Client: Which surface of the target does this nanobody cover?

Consultant: It lies along an exposed beta strand and reaches onto a neighboring helix and loop. What are the exact sequences?

Client: The target is a bacterial DUF559 domain-containing protein: MSALATRFLSLWKVAGGPELVAEHAFHPTRKWRFDFACKAARCAIELDGGAFLQFGGRHGRGMGMVKDCEKYRAAADLGWRIWRFTTKCITTEAVAMTAQSFRMAIKERKK

The starting nanobody is: DVQLQASGGGSVQAGGSLRLSCVASQNIDSLESIGWYRQVPGSQRERVALIEDVVLYYAGSVEGRFTISRDNAKNSIYLQMNNLKPEDSAVYYCRAELGGPYWGQGTQVTVSS

A model of the two together, with the target as the first chain:
């Protein structure tokens, strides 16, 4: 487990976030996976720990964004809501707000 | 020292379901992790499903078909195995981590085509 994932999960636990499935395959034919997913909420977490290092090279970042767009469009078509975090975004407040959004989504889907 | 007792194996036709149970000698939440491994003769044990705190892990070959769950009141975990395939045939082991690994005895799962 990466240091980024460890930090995120530590904050997620403190925030009372719901149970997550790691490396969740969401697409019937493509090998795309979410870093974490809550299936009851149909909400997912994507951690982008290498964003700034990739910008050092720039070519890799551009191709990565193209592939991400396809993945996220497909996820949207399949009804998923995705929260994306970079290293700078993994804060107590941001993770707590996300955990609350997941809890609310579970509640909404049970109706 | 963690003691684990697995049960629920058996024979089933392809497409069928089985539910495995594992009873631990202590509360599930006191463990660093707990889950299921399987082994086909001549191969290494492979991780099938794992509970580590708030995170569930699944092998790619079983995700969507298998569900791991816990019942802390019974010191137990379960593996619900749906849409079983012949390649799921193996001896299934419960494994816990608490300062080191602890293994239950295996339970045989046989899926015929």
């Amino acid at each position: 487990m990466s240091a980024l994932a460890t930090r995120f999960l530590s904050l997620w636990k403190v925030a009372g976030g719901p149970e997550l499935v790691a490396e969740h395959a969401f697409h019937p034919t493509r090998k795309w996976r979410f870093d974490f997913a809550c299936k009851a909420a149909r909400c997912a977490i994507e951690l982008d720990g290498g964003a700034f290092l990739q910008f050092g090279g720039r070519h890799g970042r551009g191709m990565g964004m193209v592939k991400d767009c396809e993945k996220y469009r497909a996820a949207a078509d399949l009804g998923w809501r995705i929260w994306r975090f970079t290293t700078k975004c993994i804060t107590t407040e941001a993770v707590a707000m996300t955990a609350q959004s997941f809890r609310m989504a579970i509640k909404e889907r049970k109706k | 020292d963690v003691q684990l007792q697995a049960s629920g194996g058996g024979s089933v036709q392809a497409g069928g379901s089985l539910r495995l149970s594992c009873v631990a000698s202590q509360n599930i939440d006191s463990l660093e992790s707990i889950g299921w491994y399987r082994q086909v003769p001549g191969s290494q044990r492979e991780r099938v499903a794992l509970i580590e705190d708030v995170v569930l892990y699944y092998a790619g070959s079983v995700e969507g078909r298998f569900t791991i769950s816990r019942d802390n009141a019974k010191n137990s975990i379960y593996l619900q195995m749906n849409n079983l395939k012949p390649e799921d045939s193996a001896v299934y082991y419960c494994r816990a981590e608490l300062g080191g690994p602890y293994w239950g005895q295996g339970t045989q799962v046989t899926v015929s085509s």

Consultant: With each chain numbered sequentially, the binder's CDR2, from D53 to Y58, runs beside target L20, V21 and A22, pairing with that strand through backbone hydrogen bonds. In the binder's framework, E63 hydrogen-bonds to target H24 and the A25 backbone and forms a salt bridge with R33, while binder R70 forms one with target E19. All structures and binding effects here come from computational predictions of the complex, not from measurement.

Client: Taking that nanobody as the working design, what does Y58L do?

Consultant: Binder Y58 rests against target V21. Leucine there is predicted to destabilize the complex severely. The mutant cannot be placed reliably on the target, so its contacts are unknown. Perhaps the broad aromatic ring covers V21 in a way the smaller leucine cannot.

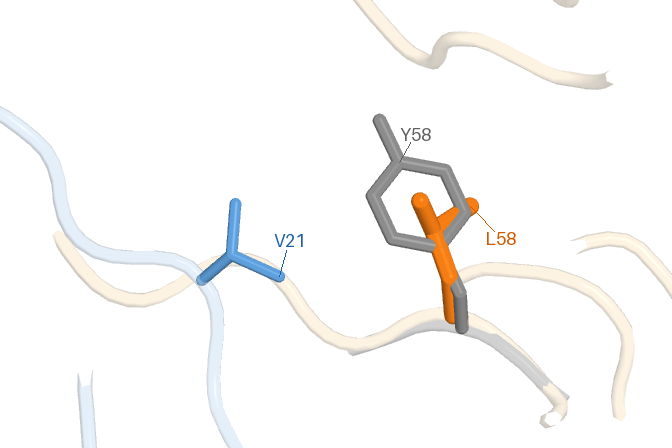
Y58L overlaid on the working design's pose near target V21, with the old side chain gray, the new one orange and the target blue. Only one of the repeated predictions is pictured each time, with dashes for its possible hydrogen bonds; a bond that most other predictions lack is treated as absent in the text.

Client: What about L56Y?

Consultant: Binder L56 touches target E19 and V21, and its backbone hydrogen-bonds to L20 and A22. Predicted affinity is far lower with tyrosine. No dependable binding arrangement emerges, but a bulky ring might keep the two backbones from pairing closely.

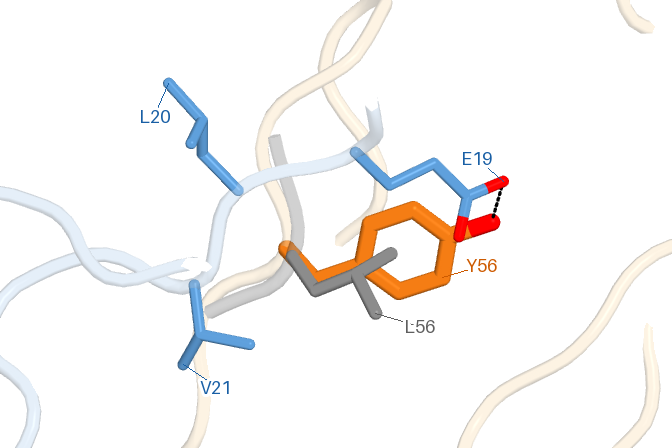
L56Y with target E19, L20 and V21.

Client: How does the double mutant D53R/Y58A fare?

Consultant: Binder D53 lies against target K13 and forms a salt bridge with it, while Y58 covers target V21. The pair is predicted to impair binding greatly, and the binder's position becomes uncertain. Arginine would put a positive charge beside a lysine, and alanine would remove the ring from V21. Either could be responsible.

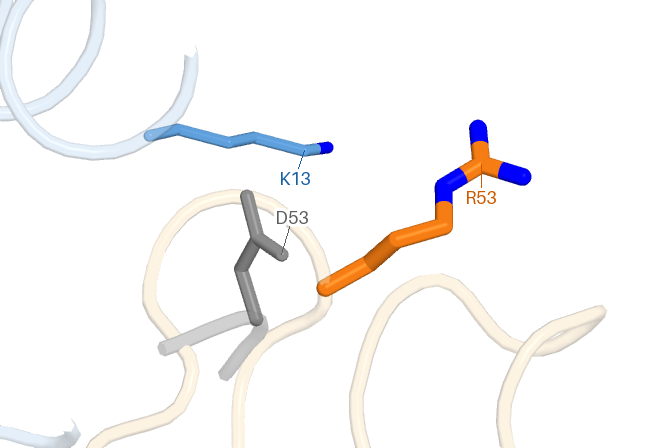
D53R overlaid on the working design's pose, beside target K13.

Client: And V55M/L56F?

Consultant: Binder V55 sits in a hydrophobic patch formed by target L9, A22 and F36, and L56 pairs with the strand while touching target E19 and V21. This mutant is predicted to be strongly deleterious, with no trustworthy pose. Both side chains remain hydrophobic, so the likelier problem is size or shape at one or both sites.

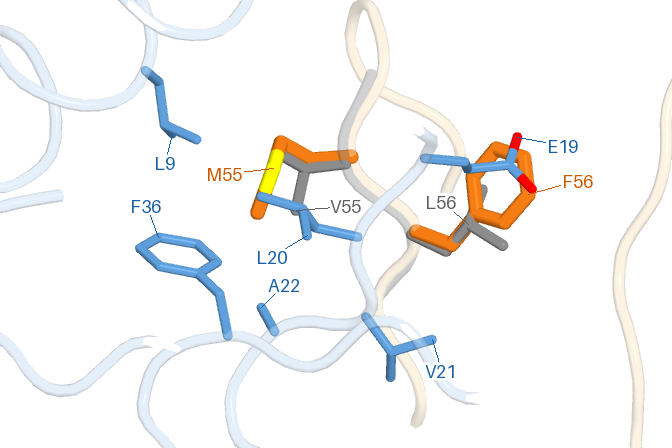
V55M/L56F overlaid on the working design's pose, with target L9, E19, L20, V21, A22 and F36.

Client: What happens with V54E/Y57L?

Consultant: Binder V54 makes a backbone hydrogen bond to target L20, and Y57 leans on target A22. Together the substitutions are predicted to destabilize the complex sharply. The new contacts cannot be assigned. A charge beside the paired backbones may be costly to shield from water, or the tyrosine ring may be missed.

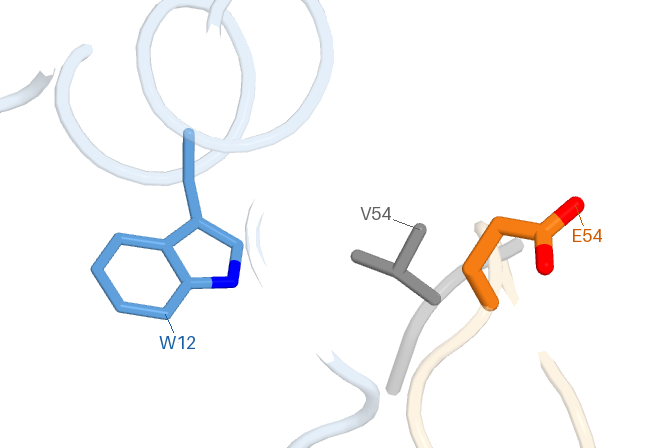
V54E overlaid on the working design's pose, near target W12.

Client: And V54W/Y57M, at the same positions?

Consultant: Again the old residues supply the backbone bond to target L20 and the contact with A22. Predicted affinity is much lower, and the mutant has no well-defined placement. Tryptophan may be too large to fit beside the target helix, though the loss of binder Y57 is an equally possible cause.

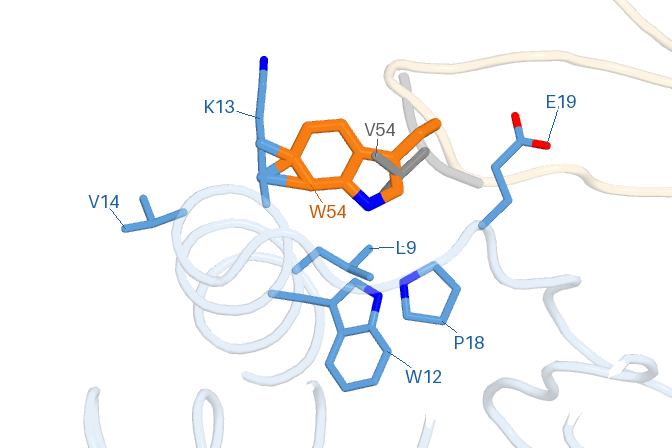
V54W with target L9, W12, K13, V14, P18 and E19.

Client: What does V54I/E97V do?

Consultant: Binder V54 has only its backbone bond to target L20, and E97, in CDR3, has no lasting contact with the target. This mutant is predicted to improve binding and becomes the working design, with both substitutions carried forward. I54 keeps the backbone bond and also nestles against target W12 and K13, while V97 makes no steady contact. Isoleucine's extra carbon plausibly fills a gap beside the helix, but this pair alone cannot assign the credit.

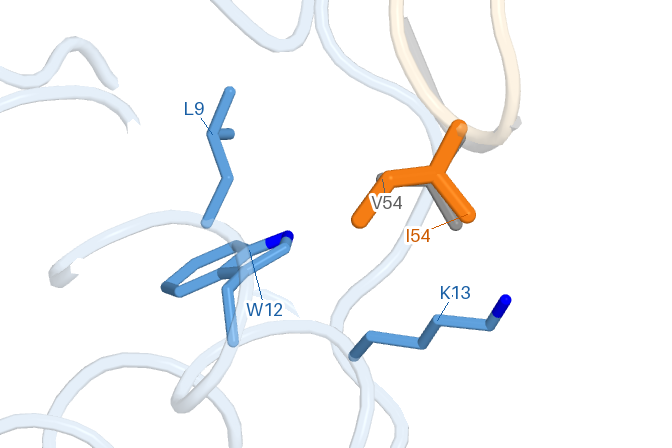
V54I with target L9, W12 and K13.

Client: On that background, what about D53G/Y57K?

Consultant: Binder D53 holds the salt bridge to target K13, and Y57 contacts target A22. The combination is predicted to be highly deleterious. K57 still reaches A22, but G53 no longer engages the target. The lost salt bridge is a likely cause, although glycine could also loosen CDR2, and lysine may be a poor substitute for a ring.

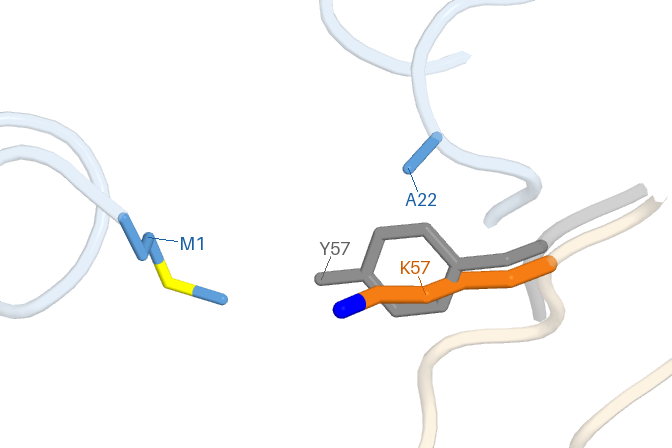
Y57K with target M1 and A22.

Client: What if I54V restores the valine while V97 stays?

Consultant: Binder I54 touches target W12 and K13 and bonds to the L20 backbone. The reversal is predicted to impair binding severely, and no reliable pose remains. This isolates position 54: E97V without the isoleucine does not sustain the predicted gain. It supports the inference that reaching the helix matters, even when the difference is a single carbon.

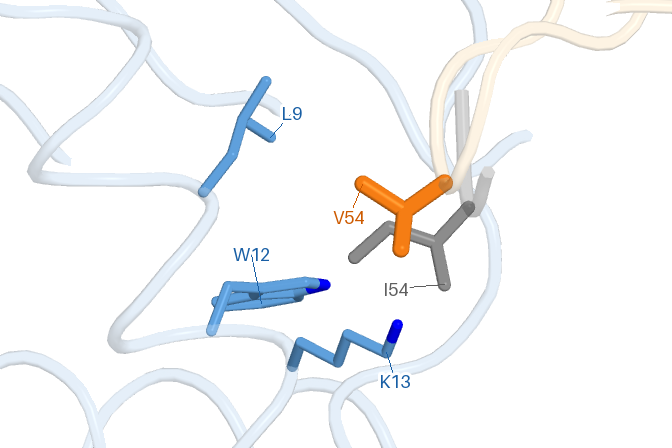
I54V overlaid on the working design's pose, with target L9, W12 and K13.

Client: How about V55L/L56Y?

Consultant: Binder V55 occupies the patch of target L9, A22 and F36, while L56 lies on target V21 and bonds to the L20 and A22 backbone. Predicted affinity falls a long way, and the binding geometry is unresolved. L56Y is already predicted to be damaging by itself in the starting design, so this says little about leucine at 55.

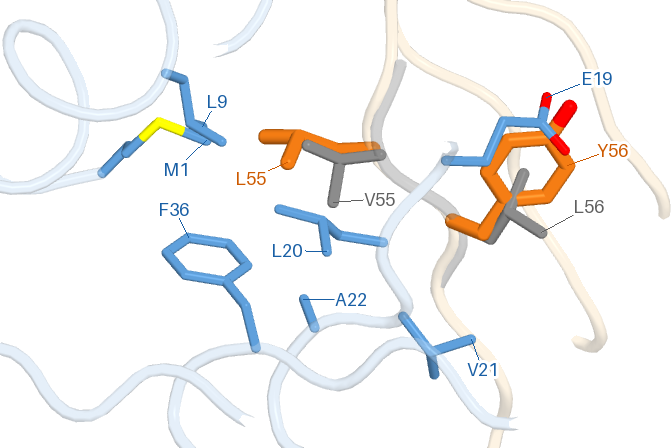
V55L/L56Y overlaid on the working design's pose, with target M1, L9, E19, L20, V21, A22 and F36.

Client: What does D29S do in CDR1?

Consultant: Binder D29 has no persistent partner on the target. The substitution is predicted to be neutral and is not kept. Serine finds no partner either, which suggests that the charge here matters little to the interface.

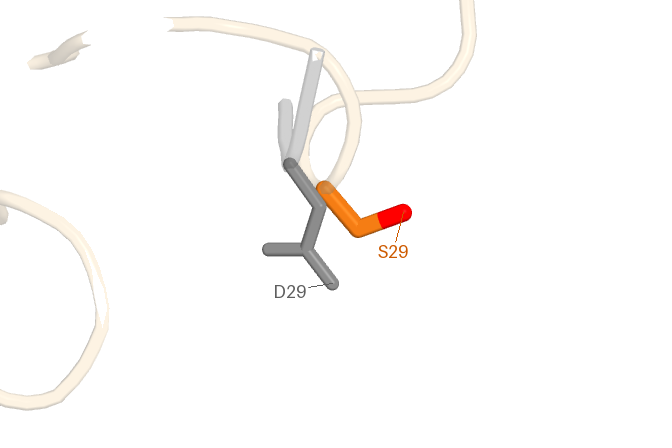
D29S, with no target residue near enough to draw.

Client: And its neighbor, I28V?

Consultant: Binder I28 also lacks a steady target contact. Predicted affinity is about the same, so the working design keeps isoleucine. Valine stays off the target too, and trimming a carbon probably costs little where it covers no target surface.

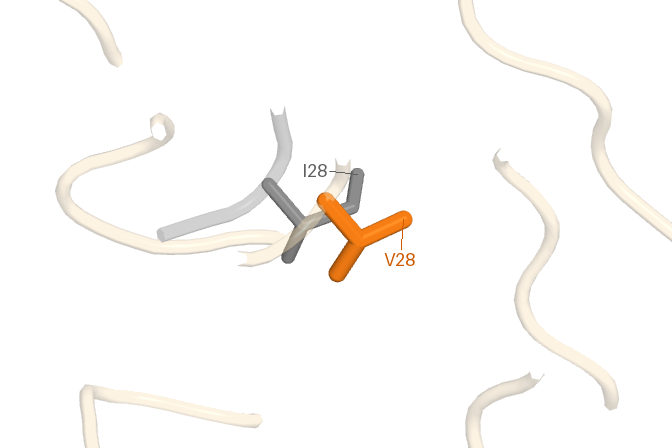
I28V, with no target residue within drawing range.

Client: What is the prediction for E52F/V55I?

Consultant: Binder E52 only grazes target M1, and V55 fits against target L9, A22 and F36. The mutant is predicted to destabilize the complex greatly. The new phenylalanine has no stable contact, while I55 keeps the valine's partners and adds target L20. Those contacts do not explain the loss. Isoleucine might crowd the patch, or phenylalanine might disturb CDR2, but an added contact clearly does not guarantee a better fit.

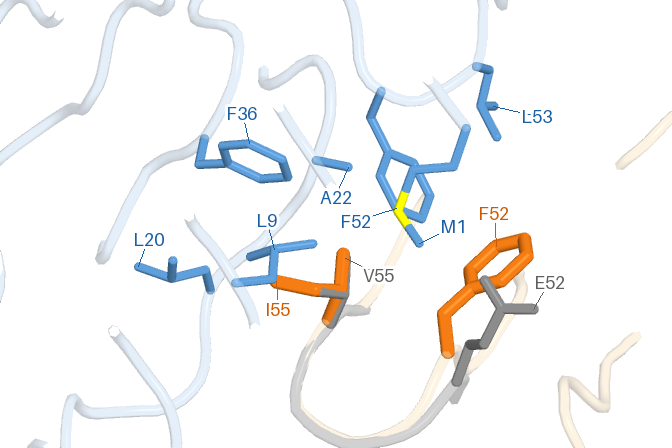
Binder substitutions E52F/V55I with the target's M1, L9, L20, A22, F36, F52 and L53.

Client: What about G100S in CDR3?

Consultant: Binder G100 makes no regular contact with the target. Serine is predicted to leave binding essentially unchanged and is not carried forward. It gains no contact, so the loop seems to tolerate a small side chain without using it.

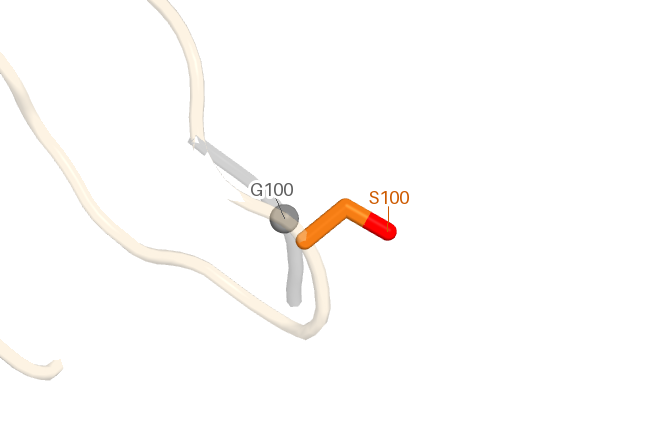
G100S, with no target residue close enough to show.

Client: And V97K?

Consultant: Binder V97 has no consistent contact with the target. Lysine is predicted to be neutral, and valine stays. K97 does not engage the target either. Since hydrophobic and charged residues perform alike here, E97V looks all the more like a passenger alongside V54I.

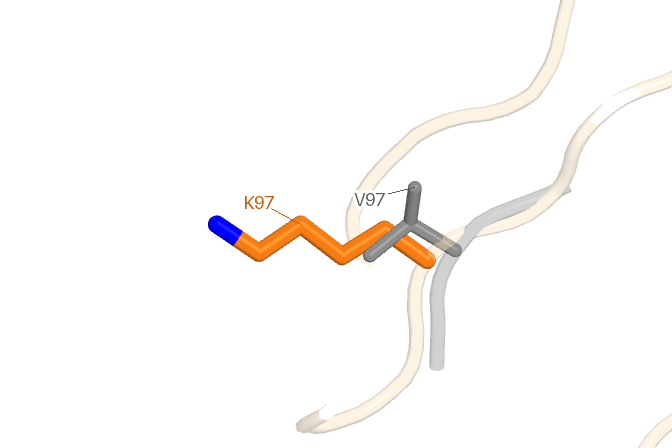
V97K, with no target residue near enough to appear.

Client: What does E52K do?

Consultant: Binder E52 has just that glancing contact with target M1. Lysine is predicted to be beneficial, and it joins the working design. K52 has no steady target contact, so direct interactions do not account for the gain. Reversing the charge beside binder D53 might favor the bound shape of CDR2, but that is conjecture. The earlier phenylalanine cannot show whether simply removing the acid helps, because it comes paired with V55I.

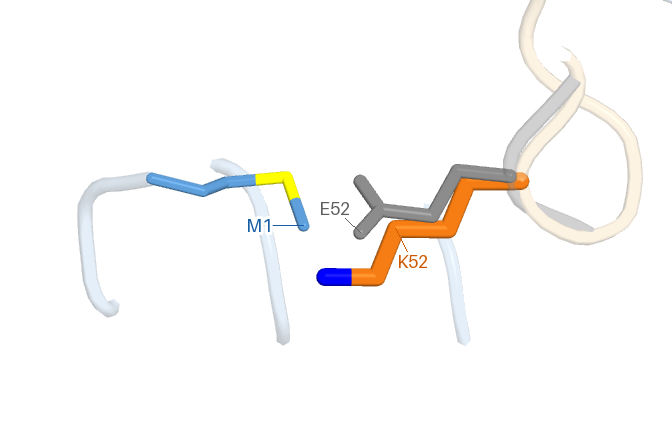
E52K with target M1.

Client: With K52 in place, how does D53G/Y57K fare?

Consultant: Binder D53 still forms its salt bridge with target K13, and Y57 still rests on target A22. Predicted affinity is again far lower. As before, K57 retains the A22 contact and G53 loses hold of K13. K52 apparently does not compensate for what this pair removes.

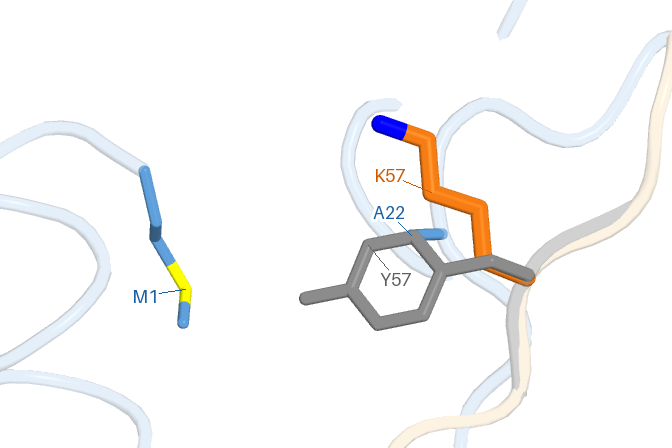
Y57K beside target M1 and A22.

Client: Which design comes out best overall?

Consultant: The one carrying E52K/V54I/E97V. Its predicted affinity is far higher than the starting nanobody's, although the modelled interface is only moderately certain. Its sequence is: DVQLQASGGGSVQAGGSLRLSCVASQNIDSLESIGWYRQVPGSQRERVALIKDIVLYYAGSVEGRFTISRDNAKNSIYLQMNNLKPEDSAVYYCRAVLGGPYWGQGTQVTVSS

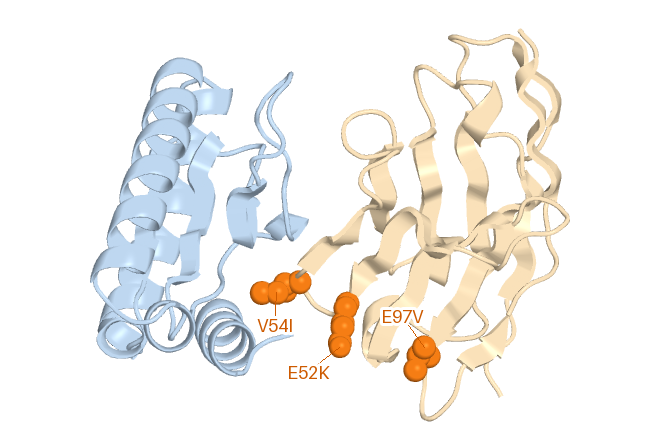
The whole final complex, with the target pale blue, the binder pale orange and the side chains that differ from the start as orange spheres.

Client: So what does this target want from a binder?

Consultant: The predictions favor a CDR2 that pairs its backbone with target L20 and A22 and carries closely fitted side chains. That means isoleucine at 54 to reach target W12 and K13, compact valine at 55 for the patch of target L9, A22 and F36, leucine at 56 against target E19 and V21, and tyrosines at 57 and 58 over target A22 and V21. Single substitutions support the choices at 54, 56 and 58, whereas those at 55 and 57 rest on double mutants.

Around that core, the favored design keeps an acid at 53 facing target K13, also supported only by double mutants, and has lysine at 52 for reasons the contacts leave open. Framework E63 and R70 provide salt bridges to target R33 and E19, though no mutant tests them.

The predictions argue against tyrosine at 56, against shrinking 54 or 58 and, less directly, against enlarging 55, putting a charge or a large ring at 54, or replacing D53 and Y57. The substitutions at binder 28, 29 and 100, and lysine at 97, make little predicted difference, so the modelled fit depends chiefly on the shape and chemistry of CDR2.